The target was the Hpt domain protein from Pirellulaceae.

Target sequence: MNETQKARFSEALSRLAGDEEMLLILADIAIEDLPPMVVHLSEQLADDELTSAAATAHAMKGLLSSFETGTPTSELQALINAARSGNTSEAQALYTKTKPAIEQLLAEIETLVQNNQPS

Starting nanobody, numbered sequentially along its chain: EVQLVESGGGVVQPGGSLRLSCAASGFSFSSYAMYWYRQAAGIERELIAAIRGGGGTTYVDSVKGRFTISRDNSENTMYLQMNSLRAEDTGLYYCATVIVLDDGEATRYWGQGTLVTVSS

A model of the two together, with the target as the first chain:
Amino acid sequence: MNETQKARFSEALSRLAGDEEMLLILADIAIEDLPPMVVHLSEQLADDELTSAAATAHAMKGLLSSFETGTPTSELQALINAARSGNTSEAQALYTKTKPAIEQLLAEIETLVQNNQPS
Amino acid sequence: EVQLVESGGGVVQPGGSLRLSCAASGFSFSSYAMYWYRQAAGIERELIAAIRGGGGTTYVDSVKGRFTISRDNSENTMYLQMNSLRAEDTGLYYCATVIVLDDGEATRYWGQGTLVTVSS
């Protein structure tokens, strides 16, 4: 990882005891798993499938927490709570607000894999 | 419980071939990337190949073109086909996976290793 990437993910690296290989392994998992989850959550909220939406948002939060425990990852908790409470309108509004930042975080994670992938 | 069991190691001559297997249990195998590591004496364990749940593969330069990682999701088994073996390929070969828990904690799981000796 270059110095800019180490600075951006310094807290994630600290939780891994400086294990850069593990962070790159987790990044590879995230770039495969997260894009379908982002789409599924939109569909589940649109279809009023709140139990499934809460489960998807929880899985997204867990995987993203490997890279970032603050914003936007932390904002998924409010979405999970709204979905578990049966409040579709609130869950939809929270996701609309948070989704662009999640997509930006995913793009940063993709850059990790692209720039550090073993050849 | 997550279990990974390697097999197929042995003694071969330089230029020979071996096929390693990793039998997996205790997790949804098809959903997780799988990895091969090797450890030569006096050296840290090194990642040599990876295969994603969707089948995408990566290799380190020292094995590229000689080793092929594959998986059979119906048998919960990953393979490493090793061709054109060299003395420097001698070592313990480990399969691994990484499982991410609900709270974002990630754990790397290892098999016990299978020994490959390339010797004339």
């Amino acid at each position: 990882m270059n110095e800019t990437q180490k600075a951006r993910f310094s807290e994630a690296l600290s939780r891994l005891a400086g294990d850069e290989e593990m962070l790159l392994i987790l990044a590879d998992i995230a770039i495969e798993d997260l894009p379908p989850m982002v789409v599924h959550l939109s569909e589940q909220l649109a279809d009023d499938e709140l139990t499934s939406a809460a489960a998807t948002a929880h899985a997204m939060k867990g995987l993203l927490s490997s890279f970032e425990t603050g914003t936007p990852t932390s904002e998924l908790q409010a979405l999970i709570n709204a979905a578990r409470s049966g409040n579709t309108s609130e869950a939809q509004a929270l996701y609309t607000k948070t989704k662009p930042a999640i997509e930006q975080l995913l793009a940063e994670i993709e850059t990790l894999v692209q720039n550090n992938q073993p050849s | 419980e997550v279990q990974l069991v390697e097999s197929g190691g042995g003694v071969v001559q330089p230029g020979g071939s071996l096929r390693l297997s990793c039998a997996a249990s205790g997790f949804s195998f098809s959903s997780y990337a799988m990895y091969w590591y090797r450890q030569a004496a006096g050296i840290e364990r090194e990642l040599i190949a990876a295969i994603r749940g969707g089948g995408g593969t990566t290799y380190v330069d020292s094995v590229k073109g000689r080793f092929t990682i594959s998986r059979d999701n119906s048998e919960n088994t990953m393979y490493l086909q090793m061709n054109s073996l060299r003395a420097e390929d001698t070592g313990l070969y480990y399969c691994a996976t990484v499982i991410v828990l609900d709270d974002g904690e990630a754990t790397r799981y290892w098999g016990q290793g299978t020994l490959v000796t390339v010797s004339s």

All structures and binding effects described here were predicted by computation, and none was measured at the bench.

The first variant was G56K+V98L. In the starting nanobody, our initial reference, Gly56 of CDR2 had no steady target contact, while Val98 of CDR3 lay against the target's Met22, Ile25 and Ile29. Note that this pair weakened predicted affinity. No reliable binding mode emerged. Leucine may have fitted that hydrophobic patch less well, but the two mutations were not separated.

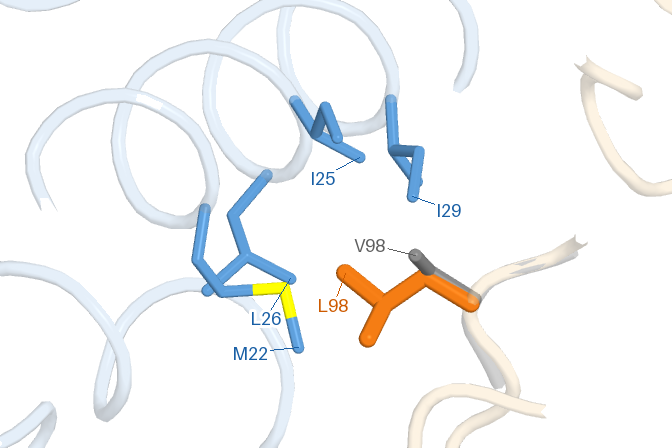
V98L overlaid on the reference pose, with the old side chain gray, the new one orange, and target Met22, Ile25, Leu26 and Ile29 blue. Each close-up shows one of several predicted models, with close polar atoms joined by dashes; a bond that most other predictions lack is treated as absent in the text.

G53K replaced a CDR2 glycine that only grazed the target's Glu32. In this variant, predicted recognition of the target was poorer. The nanobody could not be placed with confidence, so the contacts offered no explanation.

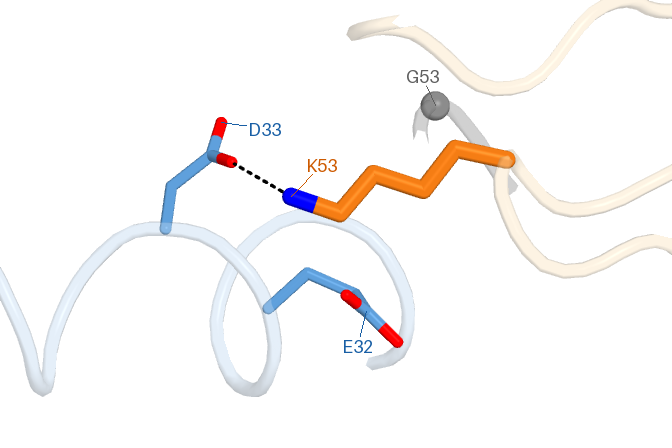
G53K beside target Glu32 and Asp33.

Y59T shortened a CDR2 tyrosine that brushed Pro118 and Ser119 at the target's C-terminus. The bottom line was poorer predicted binding, with an uncertain pose. Such marginal contacts hardly accounted for the loss.

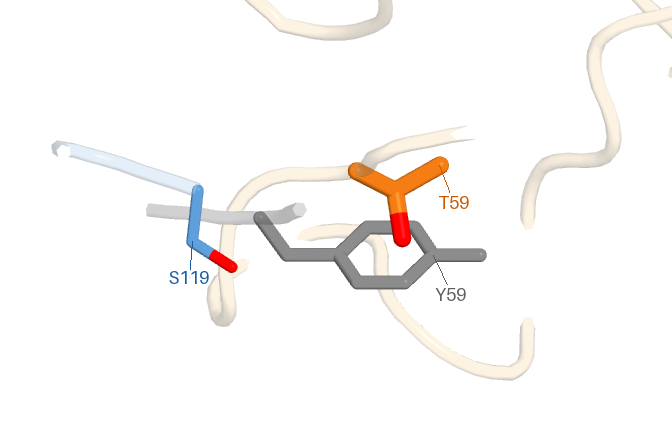
Y59T near target Ser119.

T58K changed the neighbouring CDR2 threonine, which lightly touched the target's Gln117. The variant looked like a better binder than the reference in the prediction, and it became the new reference. Lys58 formed a salt bridge with target Asp28 and a hydrogen bond to Gln117. Its long, positively charged side chain probably reached an acidic group that threonine could not.

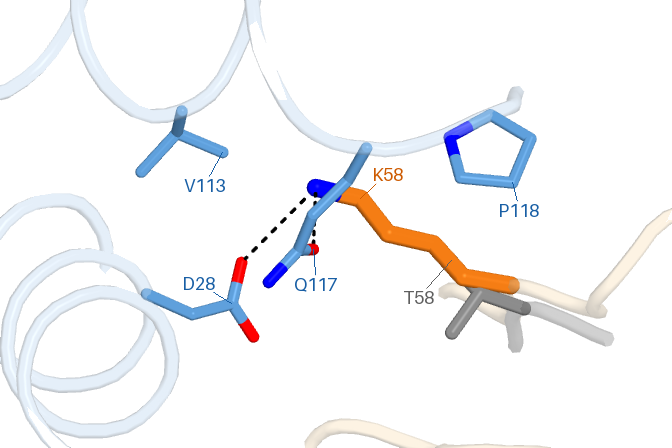
T58K with target Asp28, Val113, Gln117 and Pro118.

A106V, made with Lys58 in place, enlarged a CDR3 alanine resting on the target's Leu26. With this mutation, the nanobody was expected to bind far worse. No dependable pose was found, which left it unclear why valine was unfavourable in this background.

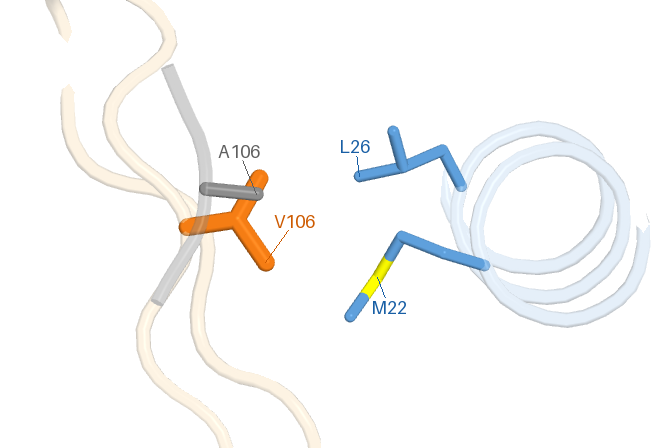
A106V beside target Met22 and Leu26.

R52E+D102M altered two loops. Arg52 of CDR2 had formed salt bridges with the target's Asp28 and Glu32, and Asp102 of CDR3 had leaned on target His58. Together the mutations greatly weakened predicted affinity and left the complex poorly defined. Repulsion between Glu52 and the acidic target helix was a plausible cause, though D102M may have contributed.

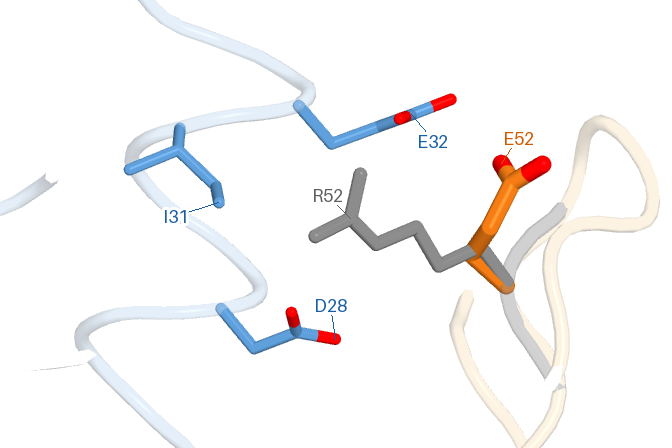
R52E overlaid on the reference pose, with target Asp28, Ile31 and Glu32.

Y35Q replaced the CDR1 tyrosine that sat against the target's Ile25. Modelled recognition was much poorer in this variant, and no clear binding mode remained. A flexible, polar glutamine was probably a poor substitute for an aromatic ring against a hydrophobic side chain.

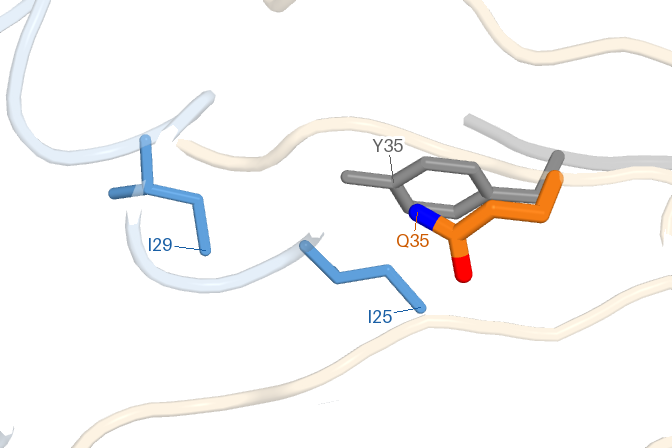
Y35Q with target Ile25 and Ile29.

D103G+R108Q removed two charges from CDR3. Asp103 had only skimmed the target's Gly62 and Ser65, whereas Arg108 had formed salt bridges with target Asp19 and Glu21 and lain against Met22. The net result was far poorer predicted binding, without a trustworthy pose. Losing the salt bridges seemed the likelier cause, but a new glycine could also have loosened the loop.

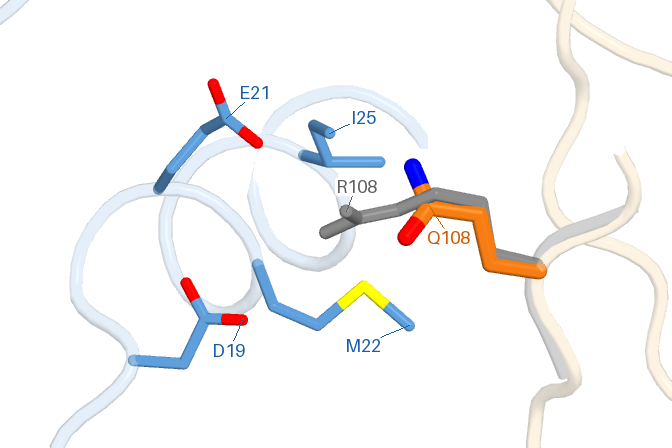
R108Q overlaid on the reference pose, with target Asp19, Glu21, Met22 and Ile25.

Y35V returned to the tyrosine on target Ile25, this time with a small hydrophobic replacement. In the prediction, the variant looked like a much worse binder than the reference, and its placement was uncertain. Taken with Y35Q, this suggested that the position needed the size or shape of the ring as well as a nonpolar surface.

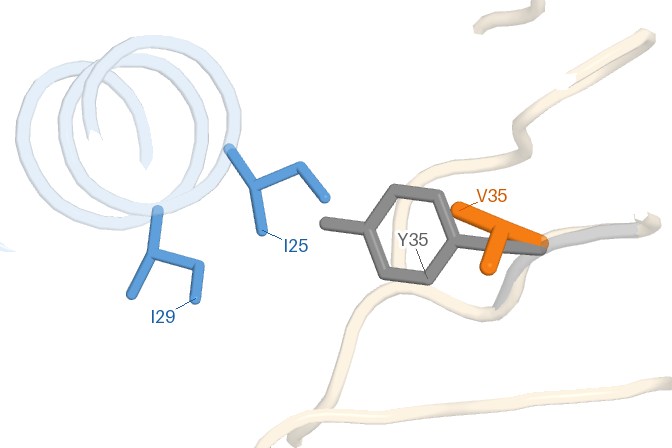
Y35V overlaid on the reference pose, with target Ile25 and Ile29.

G54Y put a bulky ring at a CDR2 position where glycine had made slight contact with the target's Glu32. Once this change was made, the nanobody was predicted to bind far worse. It had no convincing pose. The loop may have needed glycine's small size or backbone freedom to approach the helix.

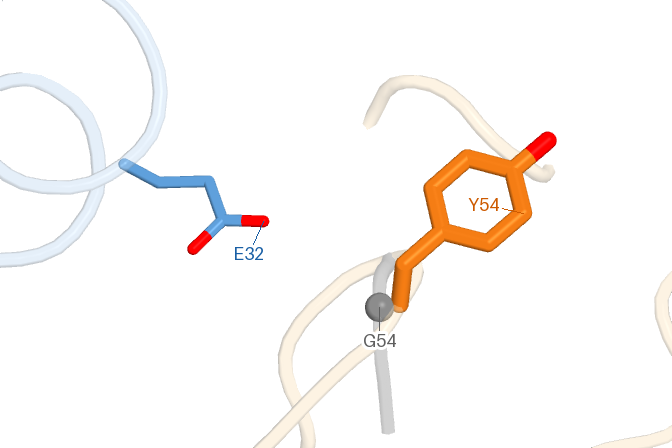
G54Y overlaid on the reference pose, beside target Glu32.

Y59I revisited the nanobody's Tyr59, which in this reference just reached target Pro118. The mutation sharply weakened computed affinity, and no contacts could be assigned reliably. A hydrophobic side chain alone apparently could not stand in for tyrosine.

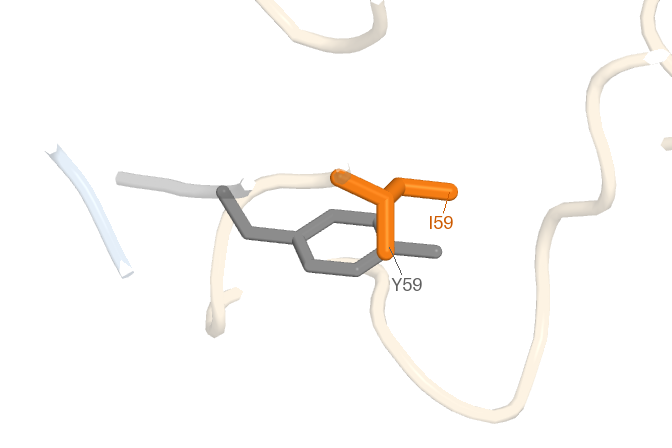
Y59I, with no target residue close enough to be drawn.

Y59P placed proline at the same position, on the fringe of target Pro118. Predicted recognition was poorer, again with an unresolved pose. Since three different replacements had lost ground despite so little direct contact, Tyr59 may have been supporting the nanobody's own structure around CDR2.

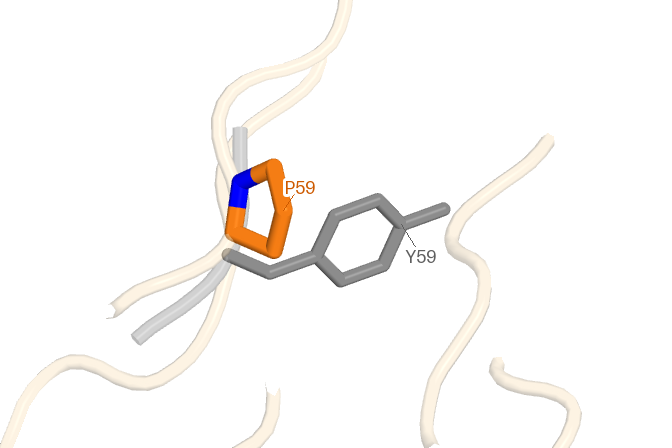
Y59P, with no target residue within drawing range.

G104S added a side chain to a CDR3 glycine whose backbone hydrogen-bonded to the target's Ser66 and to the backbone of target Gly62. The upshot was much poorer predicted binding, with no well-defined complex. Such a close approach of two backbones probably left little room even for serine.

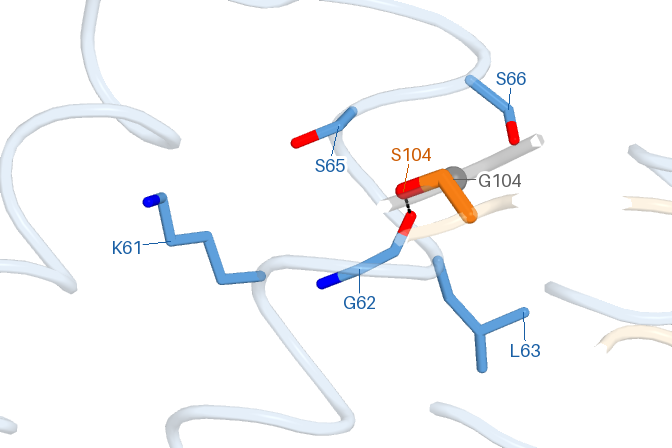
G104S with target Lys61, Gly62, Leu63, Ser65 and Ser66.

G53K was next made in the reference carrying Lys58, where Gly53 had no persistent target contact. This variant looked like a far better binder in the prediction and became the reference. Lys53 formed a salt bridge with target Asp33 and a backbone hydrogen bond to Glu32. Elsewhere in the nanobody, Gly54 gained a backbone hydrogen bond to Glu32 and Asp102 a hydrogen bond to target His58, while Arg52 lost its salt bridge with Glu32.

The earlier G53K variant had differed only in lacking T58K. Perhaps Lys58 held CDR2 where Lys53 could reach its acidic partner. The lesson was that a mutation's predicted effect could reverse with its background.

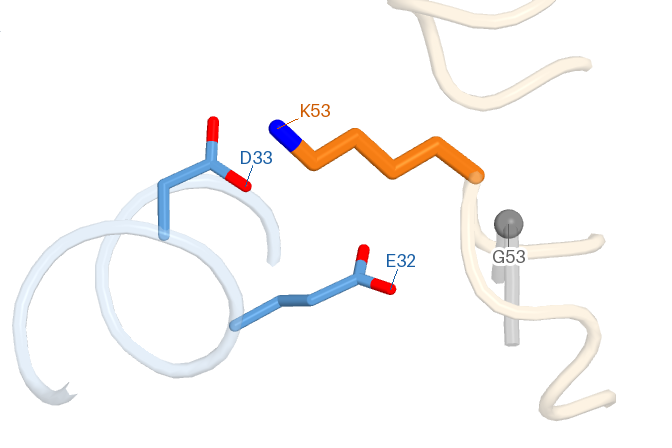
G53K shown with target Glu32 and Asp33.

L101T+A106V changed two CDR3 residues in the reference carrying both new lysines. Leu101 had glanced off the target's Gly62, and Ala106 had rested on target Leu26. With both mutations made, the nanobody was expected to bind better, and the pair was carried forward.

Val106 still lay against Leu26, and Thr101 remained marginal. Lys53 now also pressed against target Glu32. Asp102 gained contact with target Ala59 and switched to a backbone hydrogen bond with His58, while Gly104 lost its bond to target Ser66. These shifts suggested that CDR3 had settled differently. Either Thr101 or Lys53 might have made valine acceptable this time, and neither mutation of the pair could be credited alone.

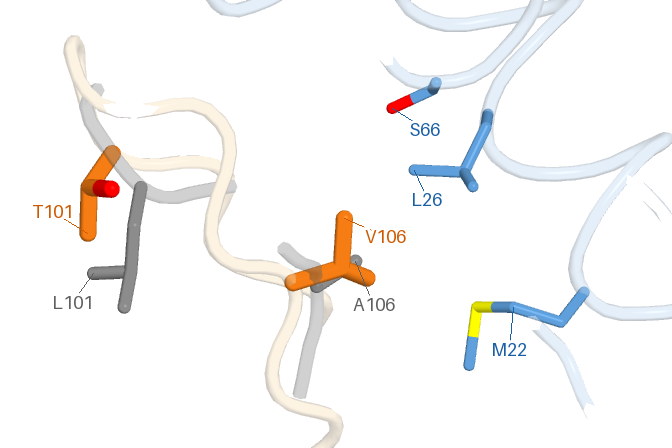
L101T+A106V with target Met22, Leu26 and Ser66.

Y59E+V98G replaced the CDR2 tyrosine bordering target Pro118 and Ser119, and the CDR3 valine nestled among target Met22, Ile25 and Ile29. Note that this combination greatly weakened predicted affinity, leaving no credible pose. Glycine probably left the hydrophobic patch uncovered, but every earlier replacement of Tyr59 had also been unfavourable, so both mutations may have mattered.

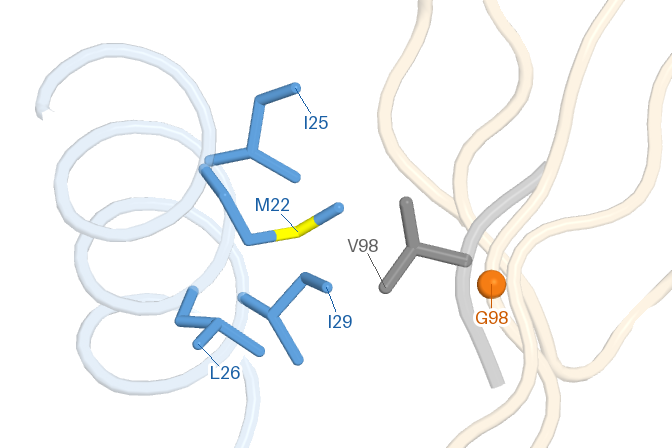
V98G overlaid on the reference pose, with target Met22, Ile25, Leu26 and Ile29.

The best design overall carried G53K+T58K+L101T+A106V. It was predicted to bind far better than the starting nanobody, through a confidently modelled interface.

Final sequence: EVQLVESGGGVVQPGGSLRLSCAASGFSFSSYAMYWYRQAAGIERELIAAIRKGGGTKYVDSVKGRFTISRDNSENTMYLQMNSLRAEDTGLYYCATVIVTDDGEVTRYWGQGTLVTVSS

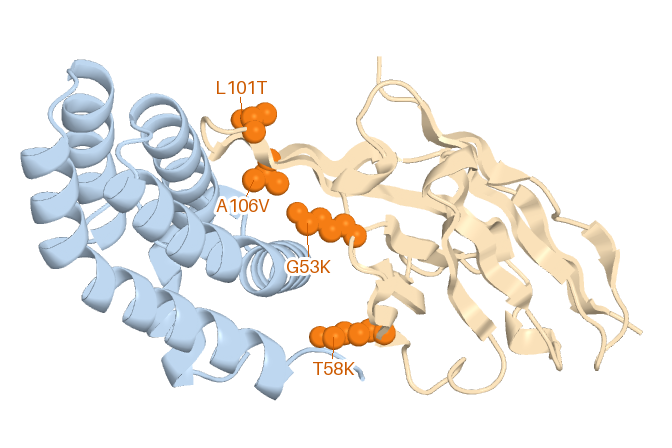
The whole final complex, with the target pale blue, the binder pale orange and the side chains that differ from the start as orange spheres.

The predictions favoured a binder that met the target's acidic residues with positive charge. In CDR2, Arg52 and Lys58 paired with target Asp28, and Lys53 paired with Asp33, although Lys53 helped only when Lys58 was present. In CDR3, Arg108 engaged target Asp19 and Glu21, and the framework residues Tyr37 and Leu47 also contacted Glu21.

Between these acidic sites, the target's Met22, Ile25, Leu26 and Ile29 were best covered by the binder's aromatic Tyr35 and compact, hydrophobic Val98 and Val106, the last favoured only alongside Thr101 and Lys53. Nearby, binder Val100 covered target Leu63, while Asp102 and Asp103 hydrogen-bonded to target His58.

The predictions also favoured keeping the binder's Gly54 and Gly104 and its Tyr59, despite that tyrosine's scant contact. They argued against shrinking Tyr35 and, less directly because these mutations came in pairs, against resizing Val98 or removing the positive charge of Arg52 or Arg108.